# Nanobody mutations against a Gimesia DUF4198 domain-containing protein

The target is a DUF4198 domain-containing protein from Gimesia: MVDESQSVEITGVVKLDGKPLTDAQVSFLPADGDALVGTAMTMTDSQGKYTVAVNAPREYKVNVDRMMNGGPNPKLKEYQGEETPLKADVSDANKSFDFDLKSAQ

The starting nanobody, numbered sequentially along its chain, is: QVQLVESGGGLVQAGGSLRLSCAASGNIPSDAYMGWYRQTPGSQRELVATIRVGGTRIAGNTNYVDSVKGRFTISGDNAKNTVYLQMSSLKPEDTAVYYCNLFYVRLPTLKNYYYWGQGTQVTVSS

Structure prediction before any mutation:
Amino acid sequence: MVDESQSVEITGVVKLDGKPLTDAQVSFLPADGDALVGTAMTMTDSQGKYTVAVNAPREYKVNVDRMMNGGPNPKLKEYQGEETPLKADVSDANKSFDFDLKSAQ
Amino acid sequence: QVQLVESGGGLVQAGGSLRLSCAASGNIPSDAYMGWYRQTPGSQRELVATIRVGGTRIAGNTNYVDSVKGRFTISGDNAKNTVYLQMSSLKPEDTAVYYCNLFYVRLPTLKNYYYWGQGTQVTVSS
């Protein structure tokens, strides 16, 4: 049986320490773990803006990374894994999500 | 383990075209993003393009750096675990080593995994 999910385009801006975070990976991961939905990933542009289509309505945990030395960026470790504080509750009424991040030290 | 092998690099005159290929082998995730980064000497590795190469519900998710939009096209062949970068209207500033990348987030841990190829040189002469 195929999930009858709807695709919704969302947008937003990502900042790190108050500045646009360019060329960053932004991943939307279903908070309920539904394997049929899967993940959605996009990249931020030169202004830190992203656009991505996701299954909706649905809550997502959000991961952000901007690779360092070919792997996960230690400065962004708090925004990866199950402990990420970032989330997006996507619906017809809520399609814009900005993330203002702080570097881990 | 995932292995990535790039091909298709070389020397081309400005305004020309090249097609890069990246074949993935090994224990390949069913939902991942593959793509290309490039690097010049003395610089950090920069995004070029990525494409989703799996998943169940969201098709055709591609990303490009602004400087290549309209000139480069990324595509995939899931049956062959291969992605392609069609590069057109090449400029001398596109000269770089191009690295294939595979990225995925493992559920339920939400941990990030990255794999890289060895790189293929693209040189664009004026």
């Amino acid at each position: 049986m195929v999930d009858e999910s709807q695709s919704v385009e969302i947008t937003g801006v990502v900042k790190l320490d108050g500045k646009p975070l360019t060329d960053a990976q932004v991943s939307f991961l279903p908070a309920d773990g539904d394997a049929l939905v899967g993940t959605a990933m996009t990249m931020t542009d030169s202004q830190g803006k992203y656009t991505v289509a996701v299954n909706a309505p649905r809550e997502y945990k959000v991961n952000v990374d901007r690779m360092m030395n070919g792997g996960p960026n230690p400065k962004l470790k708090e925004y990866q894994g199950e402990e990420t504080p970032l989330k997006a509750d996507v619906s017809d009424a809520n399609k814009s999500f900005d993330f203002d991040l702080k570097s881990a030290q | 383990q995932v292995q990535l092998v790039e091909s298709g690099g070389g020397l081309v005159q400005a305004g020309g075209s090249l097609r890069l290929s990246c074949a993935a082998s090994g224990n390949i995730p069913s939902d991942a993003y593959m793509g290309w980064y490039r690097q010049t000497p003395g610089s950090q590795r920069e995004l070029v393009a990525t494409i989703r190469v799996g998943g169940t519900r969201i098709a055709g998710n591609t990303n490009y750096v602004d400087s290549v939009k309209g000139r480069f096209t990324i595509s995939g062949d899931n049956a062959k675990n291969t992605v392609y970068l069609q590069m057109s209207s090449l400029k001398p500033e596109d000269t770089a080593v191009y690295y294939c990348n595979l990225f995925y987030v493992r559920l339920p841990t939400l941990k990030n995994y990255y794999y890289w190829g060895q790189g293929t040189q693209v040189t664009v002469s004026s």

All structures and binding outcomes here are computed, and none has been tested experimentally.

## 1. Tyr33 to Phe and Arg52 to Leu

Binder Tyr33, in CDR1, lies against target Met41 and hydrogen-bonds to its backbone, while Arg52, in CDR2, bonds to the backbone of target Thr39. Once Phe33 and Leu52 are introduced, the nanobody is predicted to bind more tightly, and both are carried forward.

Both hydrogen bonds disappear: Phe33 still rests on Met41, and Leu52 only grazes Thr39. Nonpolar groups may suit this methionine-bearing strand because they cost less to strip of water, but neither mutation can be credited alone.

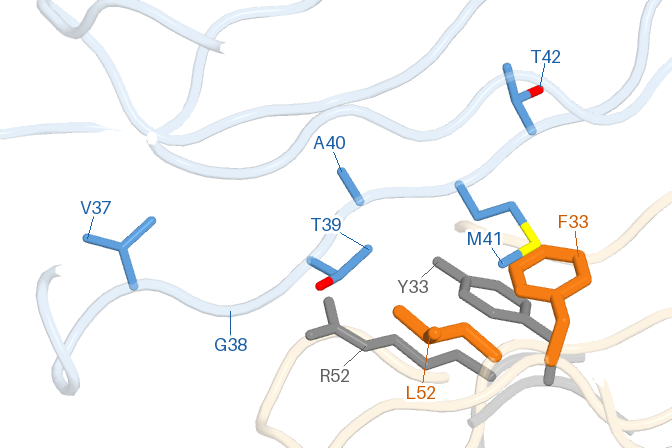
Tyr33 to Phe and Arg52 to Leu near target Thr39 and Met41, with old side chains gray, new ones orange and target residues blue. These views use one predicted model apiece and draw its polar contacts as dashes; some don't hold up in repeat predictions, and the text doesn't count them.

## 2. Arg57 to Lys and Leu110 to Met

Binder Arg57, in CDR2, hydrogen-bonds to the backbone of target Gly38 and Ala53. Leu110, in CDR3, contacts target Leu29, Lys61 and Gly81, and its backbone bonds to target Asn63 and Gly81. Compared with the best design so far, the Lys57 and Met110 pair is predicted to roughly preserve affinity, and it is not adopted.

Lys57 makes no lasting contact. Met110 loses the Gly81 bond but spreads onto target Val62, Asn63 and Glu82. The mutations may each be tolerated, or they may offset one another.

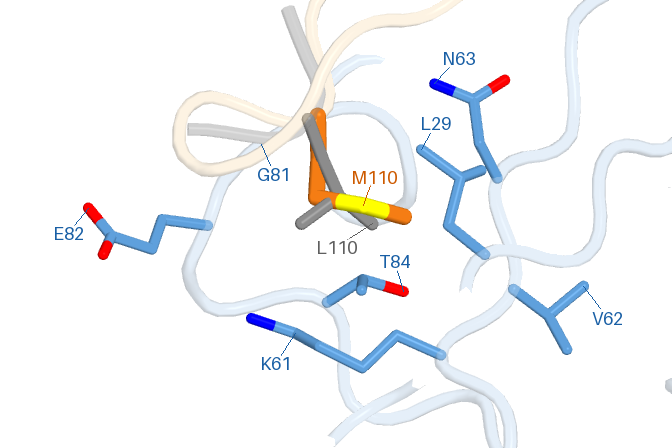
Leu110 to Met among target Leu29, Lys61, Val62, Asn63, Gly81 and Glu82.

## 3. Phe33 to Tyr and Leu110 to Arg

This design restores the hydroxyl at binder position 33, beside target Met41, and puts a charge where Leu110 meets target Leu29 and Lys61. Taken together, the mutations appear to disfavor binding in the model.

Tyr33 hydrogen-bonds to the backbone of target Met41 and Thr42, and Arg110 to that of Pro30, but binder Phe103 loses target Met67. The new bonds may not repay the burial of polar groups, and arginine may be uncomfortable near Lys61.

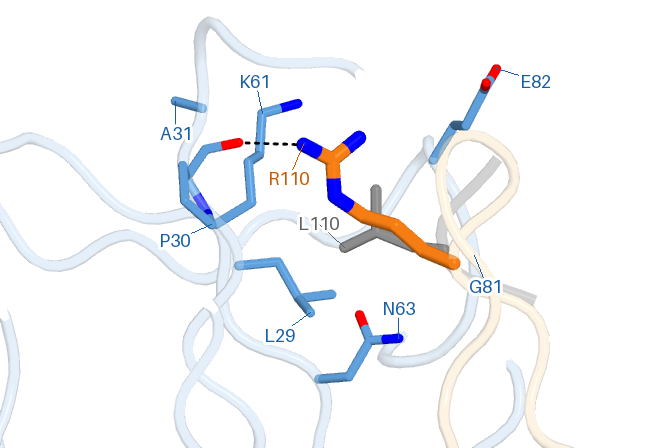
Leu110 to Arg beside target Leu29, Pro30 and Lys61.

## 4. Thr50 to Ile and Arg57 to Tyr

In CDR2, binder Thr50 lightly brushes target Met43, and Arg57 bonds to the backbone of target Gly38 and Ala53. The predicted effect of Ile50 with Tyr57 is a large drop in binding relative to the best design so far.

Ile50 settles against Met43, while Tyr57 finds no stable partner. Design 2 gives up the same arginine bonds without a net penalty, so their loss is an incomplete explanation. Crowding by isoleucine or loss of the positive charge could contribute.

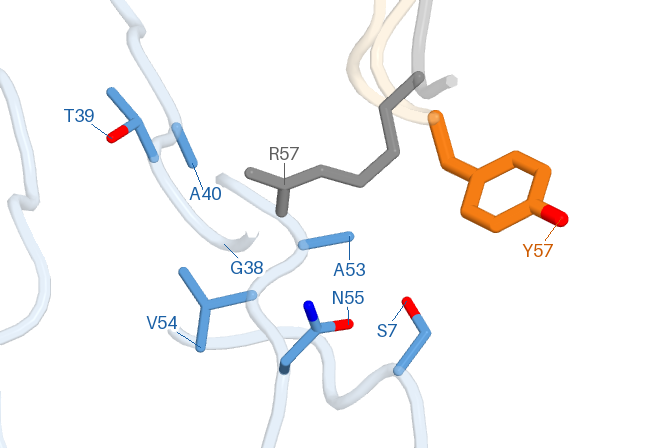
Arg57 to Tyr near target Gly38, Thr39 and Ala53.

## 5. Leu110 to Gln

Binder Leu110, which lies against target Leu29, Lys61 and Gly81, becomes a polar residue of similar size. Predicted affinity worsens.

Gln110 keeps the backbone bonds but leaves Leu29 and Lys61, touching only Gly81 and Glu82. Nearby, binder Asn112 loses its hydrogen bonds to target Asp65 and Gln80. An amide probably fits poorly beside Leu29 and may unsettle the adjoining loop.

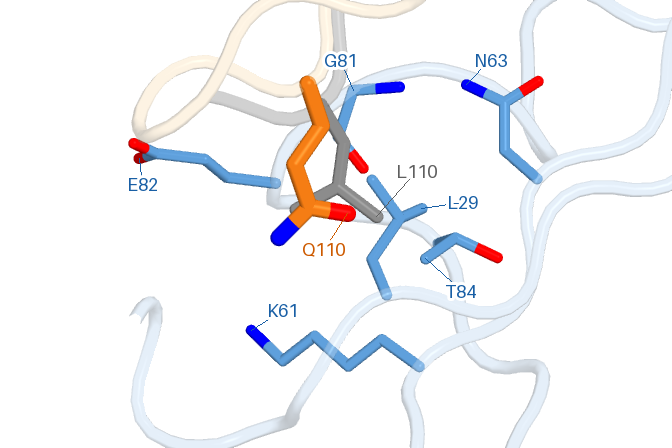
Leu110 to Gln with target Leu29, Lys61, Gly81 and Glu82.

## 6. Val105 to Leu and Pro108 to Glu

In CDR3, binder Val105 sits against target Ser27, Leu29 and Asn63, and Pro108 skims target Glu82. With Leu105 and Glu108 installed, the nanobody is expected to be an inferior binder.

Leu105 loses Ser27, Glu108 stays marginal, and binder Thr109 loses its backbone bond to Glu82. Replacing a rigid proline with an acid near another acid could disturb the loop, although the leucine may also be responsible.

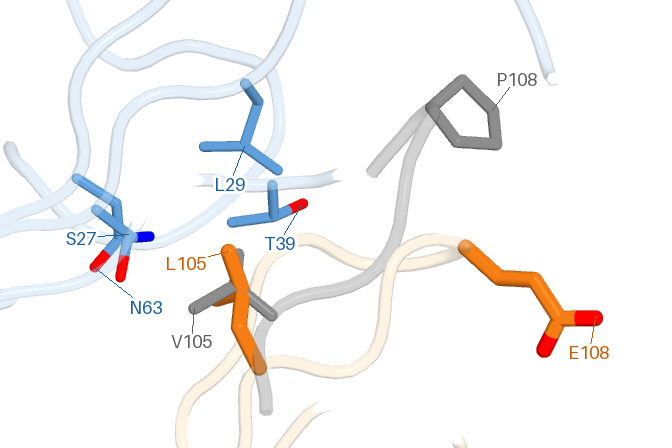
Val105 to Leu and Pro108 to Glu, shown with target Ser27, Leu29 and Asn63.

## 7. Val105 to Leu

This design changes only binder Val105, the contact for target Ser27, Leu29 and Asn63. Once leucine is introduced, the modelled binding is weaker.

Leu105 retains only Leu29, and binder Leu107 moves from that residue to target Ala35 and Leu36. The leucine is therefore unfavorable even without Glu108, probably because compact valine fits the strand surface without displacing its neighbors.

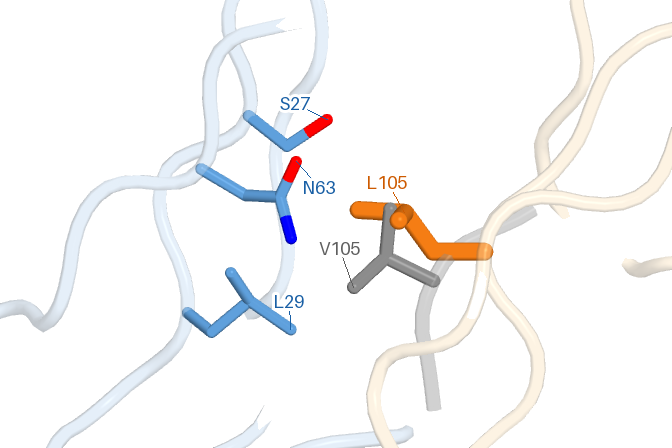
Val105 to Leu against target Ser27, Leu29 and Asn63.

## 8. Leu52 to Tyr

Binder Leu52 makes only glancing contact with target Thr39. Tyrosine here, compared with the best design so far, is predicted to reduce affinity.

The ring reaches target Met41, but binder Phe103 loses target Met67 and binder Asn112 loses its bond to target Gln80. The added bulk may shift the nanobody enough to loosen CDR3.

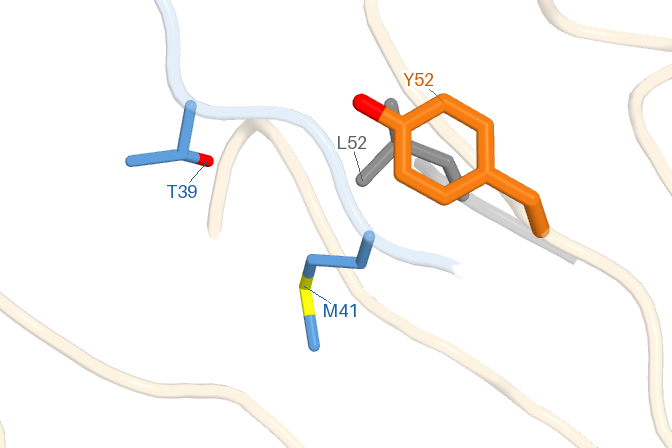
Leu52 to Tyr beside target Thr39 and Met41.

## 9. Phe103 to Leu

Binder Phe103, in CDR3, spans target Gln25, Met41 and Met67. Taken on its own, the mutation to leucine appears to disfavor binding in the prediction.

Leu103 touches only Gln25. Aromatic rings pair well with methionine, and the smaller side chain probably cannot cover the same surface.

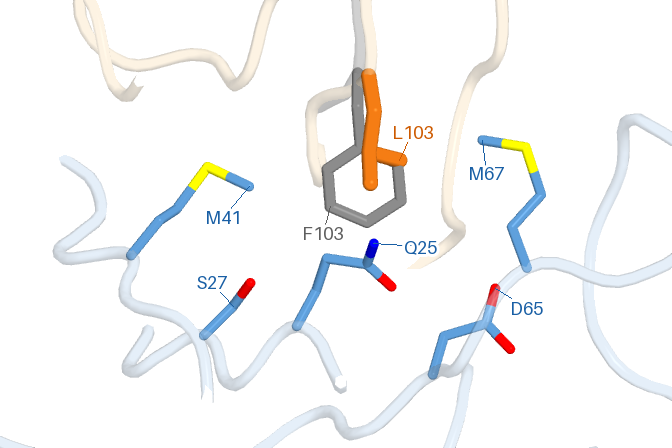
Phe103 to Leu among target Gln25, Met41 and Met67.

## 10. Val105 to Trp and Asn112 to His

Binder Val105 contacts target Ser27, Leu29 and Asn63, while Asn112, also in CDR3, hydrogen-bonds to target Asn63, Asp65 and Gln80. The computed effect of Trp105 with His112 is reduced binding relative to the best design so far.

Trp105 extends to target Thr39 and Met41, and His112 keeps only the hydrogen bond to Asn63. Binder Leu107 again leaves Leu29, which is consistent with crowding at position 105, though the histidine's share is unknown.

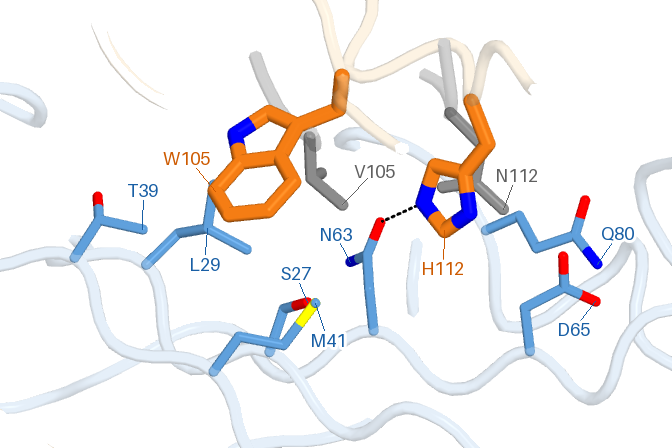
Val105 to Trp and Asn112 to His with target Leu29, Met41, Asn63, Asp65 and Gln80.

## 11. Asn112 to Pro

Binder Asn112, the hydrogen-bonding partner of target Asn63, Asp65 and Gln80, becomes proline. Predicted affinity improves, and the mutation is carried forward.

Pro112 gives up those bonds and nestles against target Asp65, Pro72 and Gln80, while binder Tyr114 regains a hydrogen bond to target Gln25. The ring probably combines a close fit with a stiffer CDR3 that has less freedom to lose on binding.

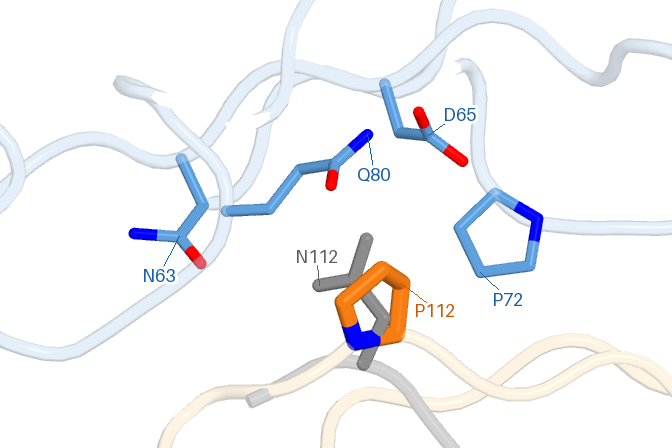
Asn112 to Pro beside target Asn63, Asp65, Pro72 and Gln80.

## 12. Thr109 to Arg

Binder Thr109, in CDR3, forms a backbone-to-backbone hydrogen bond with target Glu82. With arginine installed, the nanobody is predicted to be a far inferior binder, and Thr109 stays.

The backbone bond survives, and no salt bridge to Glu82 appears. The contacts do not explain the size of the loss.

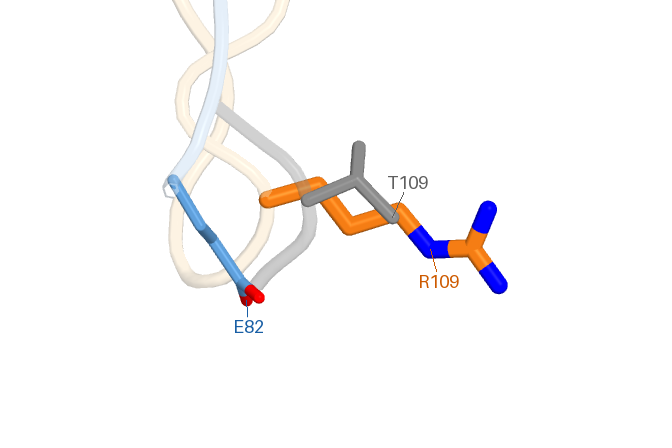
Thr109 to Arg next to target Glu82.

## 13. Leu107 to Gly

In the best design so far, binder Leu107, in CDR3, only brushes target Leu29. Once glycine is introduced, predicted binding becomes much weaker.

The model gives no reliable placement for this design, so its contacts cannot be interpreted. Leucine may support the loop's shape more than its light target contact suggests.

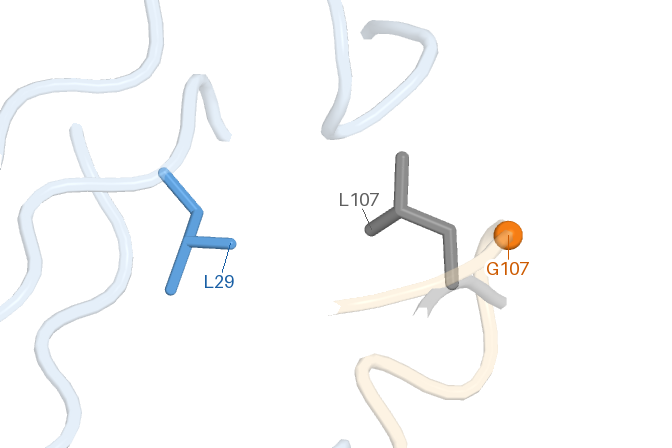
Leu107 to Gly near target Leu29.

## 14. Thr109 to Gly

This design removes the side chain of binder Thr109, whose backbone bonds to target Glu82. Compared with the best design so far, it is predicted to reduce affinity sharply.

Gly109 still bonds to Glu82, but binder Pro112 loses target Asp65. Since arginine and glycine both keep the backbone bond and both fare badly, threonine's short, branched side chain may help set the loop's conformation.

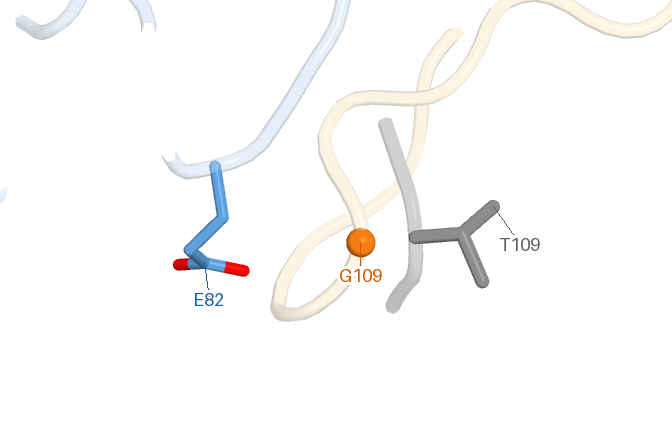
Thr109 to Gly next to target Glu82.

## 15. Leu110 to Gly

Binder Leu110 now contacts target Leu29, Gly81 and Glu82, with a backbone bond to Gly81. Taken on its own, the mutation to glycine appears to favor binding in the model, and it is carried forward.

Gly110 keeps only faint contacts, but binder Leu107 settles onto target Leu29, Val105 meets target Ser27, and framework Gln44 bonds to target Asn69. Leucine outperforms glutamine while Asn112 is present, but with Pro112 in place, removing the side chain may let the stiffened loop seat better.

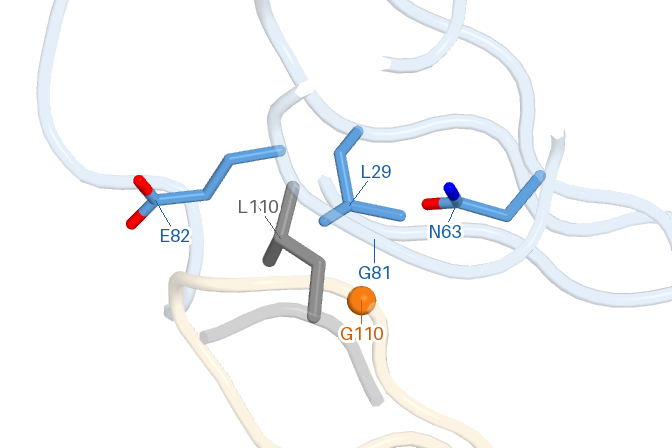
Leu110 to Gly with target Leu29, Asn63, Gly81 and Glu82.

## 16. Ala32 to Asn and Gly110 to Phe

Binder Ala32, in CDR1, has no persistent target contact, and Gly110 skims target Leu29, Asn63, Gln80 and Gly81. The predicted effect of Asn32 with Phe110 is greatly reduced binding relative to the best design so far.

Asn32 just reaches target Met41. Phe110 covers target Leu29, Lys61, Gly81 and Glu82, while binder Tyr114 loses its bond to the backbone of target Met67. The ring may prop CDR3 out of position, but this pair does not isolate its effect.

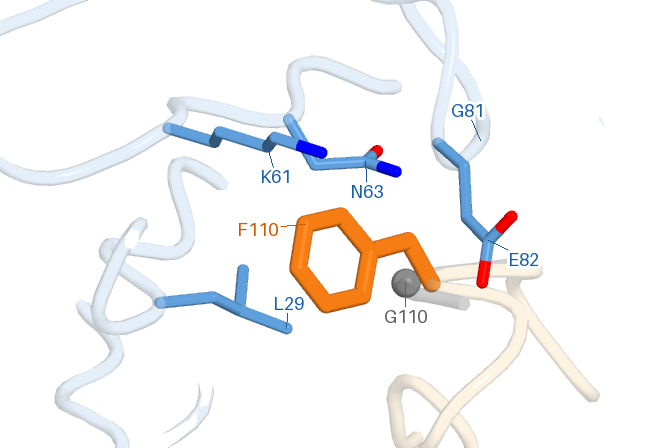
Gly110 to Phe among target Leu29, Lys61, Gly81 and Glu82.

## 17. Phe33 to Tyr and Gly110 to Leu

Both starting residues return: tyrosine where binder Phe33 covers target Met41, Thr42 and Met43, and leucine where Gly110 passes target Leu29 and Gly81. Predicted affinity worsens greatly.

Both recover their hydrogen bonds to the target, but binder Gln44 loses target Asn69 and Val105 loses target Ser27. This undoes gains from design 15, so leucine probably contributes, and the tyrosine's share remains uncertain.

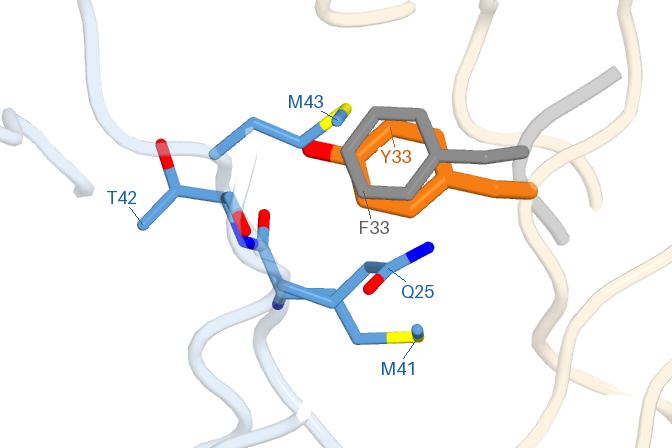
Phe33 to Tyr against target Met41, Thr42 and Met43.

## 18. Gly110 to Phe

Only binder Gly110, in light contact with target Leu29, Asn63, Gln80 and Gly81, changes here. With phenylalanine installed, the nanobody is expected to be a far inferior binder.

Phe110 lies against target Leu29, Lys61, Gly81 and Glu82, and the binding orientation shifts. Binder Thr109 loses its bond to Glu82, Val105 leaves target Ser27, and Pro112 leaves target Asp65. The ring is thus unfavorable without Asn32, probably because it displaces the rest of the loop.

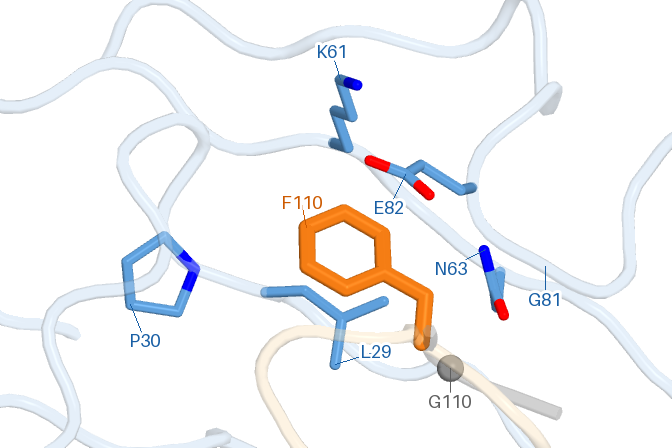
Gly110 to Phe with target Leu29, Lys61, Asn63, Gly81 and Glu82.

## The final design and what the target favors

Design 15 is the best overall, carrying Tyr33 to Phe, Arg52 to Leu, Leu110 to Gly and Asn112 to Pro. Its interface is modelled with confidence, and it is predicted to bind far better than the starting nanobody.

Its sequence is: QVQLVESGGGLVQAGGSLRLSCAASGNIPSDAFMGWYRQTPGSQRELVATILVGGTRIAGNTNYVDSVKGRFTISGDNAKNTVYLQMSSLKPEDTAVYYCNLFYVRLPTGKPYYYWGQGTQVTVSS

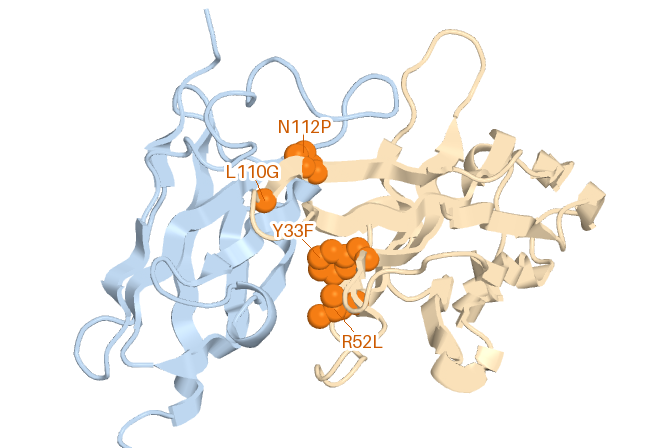
The final complex, with the target pale blue, the binder pale orange and side chains that differ from the start as orange spheres.

The predictions favor largely nonpolar cover for the target's methionines. Binder Phe33, Leu52 and Phe103 meet Met41, while Phe33 and Thr50 meet Met43. Tyr37, Tyr114 and Trp116 surround Met67. The untested Tyr114 and Trp116 also supply hydrogen bonds, the former to target Gln25 and Asp65 and the latter to the Gly70 backbone.

In CDR3, the predictions favor fit and loop shape: an aromatic ring at 103, compact valine at 105 against target Ser27, leucine at 107 against Leu29, threonine at 109 beside Glu82, and proline at 112 against Asp65, Pro72 and Gln80. Alongside that proline, position 110 does best with no side chain.

They disfavor added bulk at 52 and 105, a smaller residue at 103, glycine at 107, arginine or glycine at 109, and glutamine or phenylalanine at 110. On this target, extra contacts or hydrogen bonds at one residue are a poor guide to predicted affinity, particularly when neighboring residues lose theirs.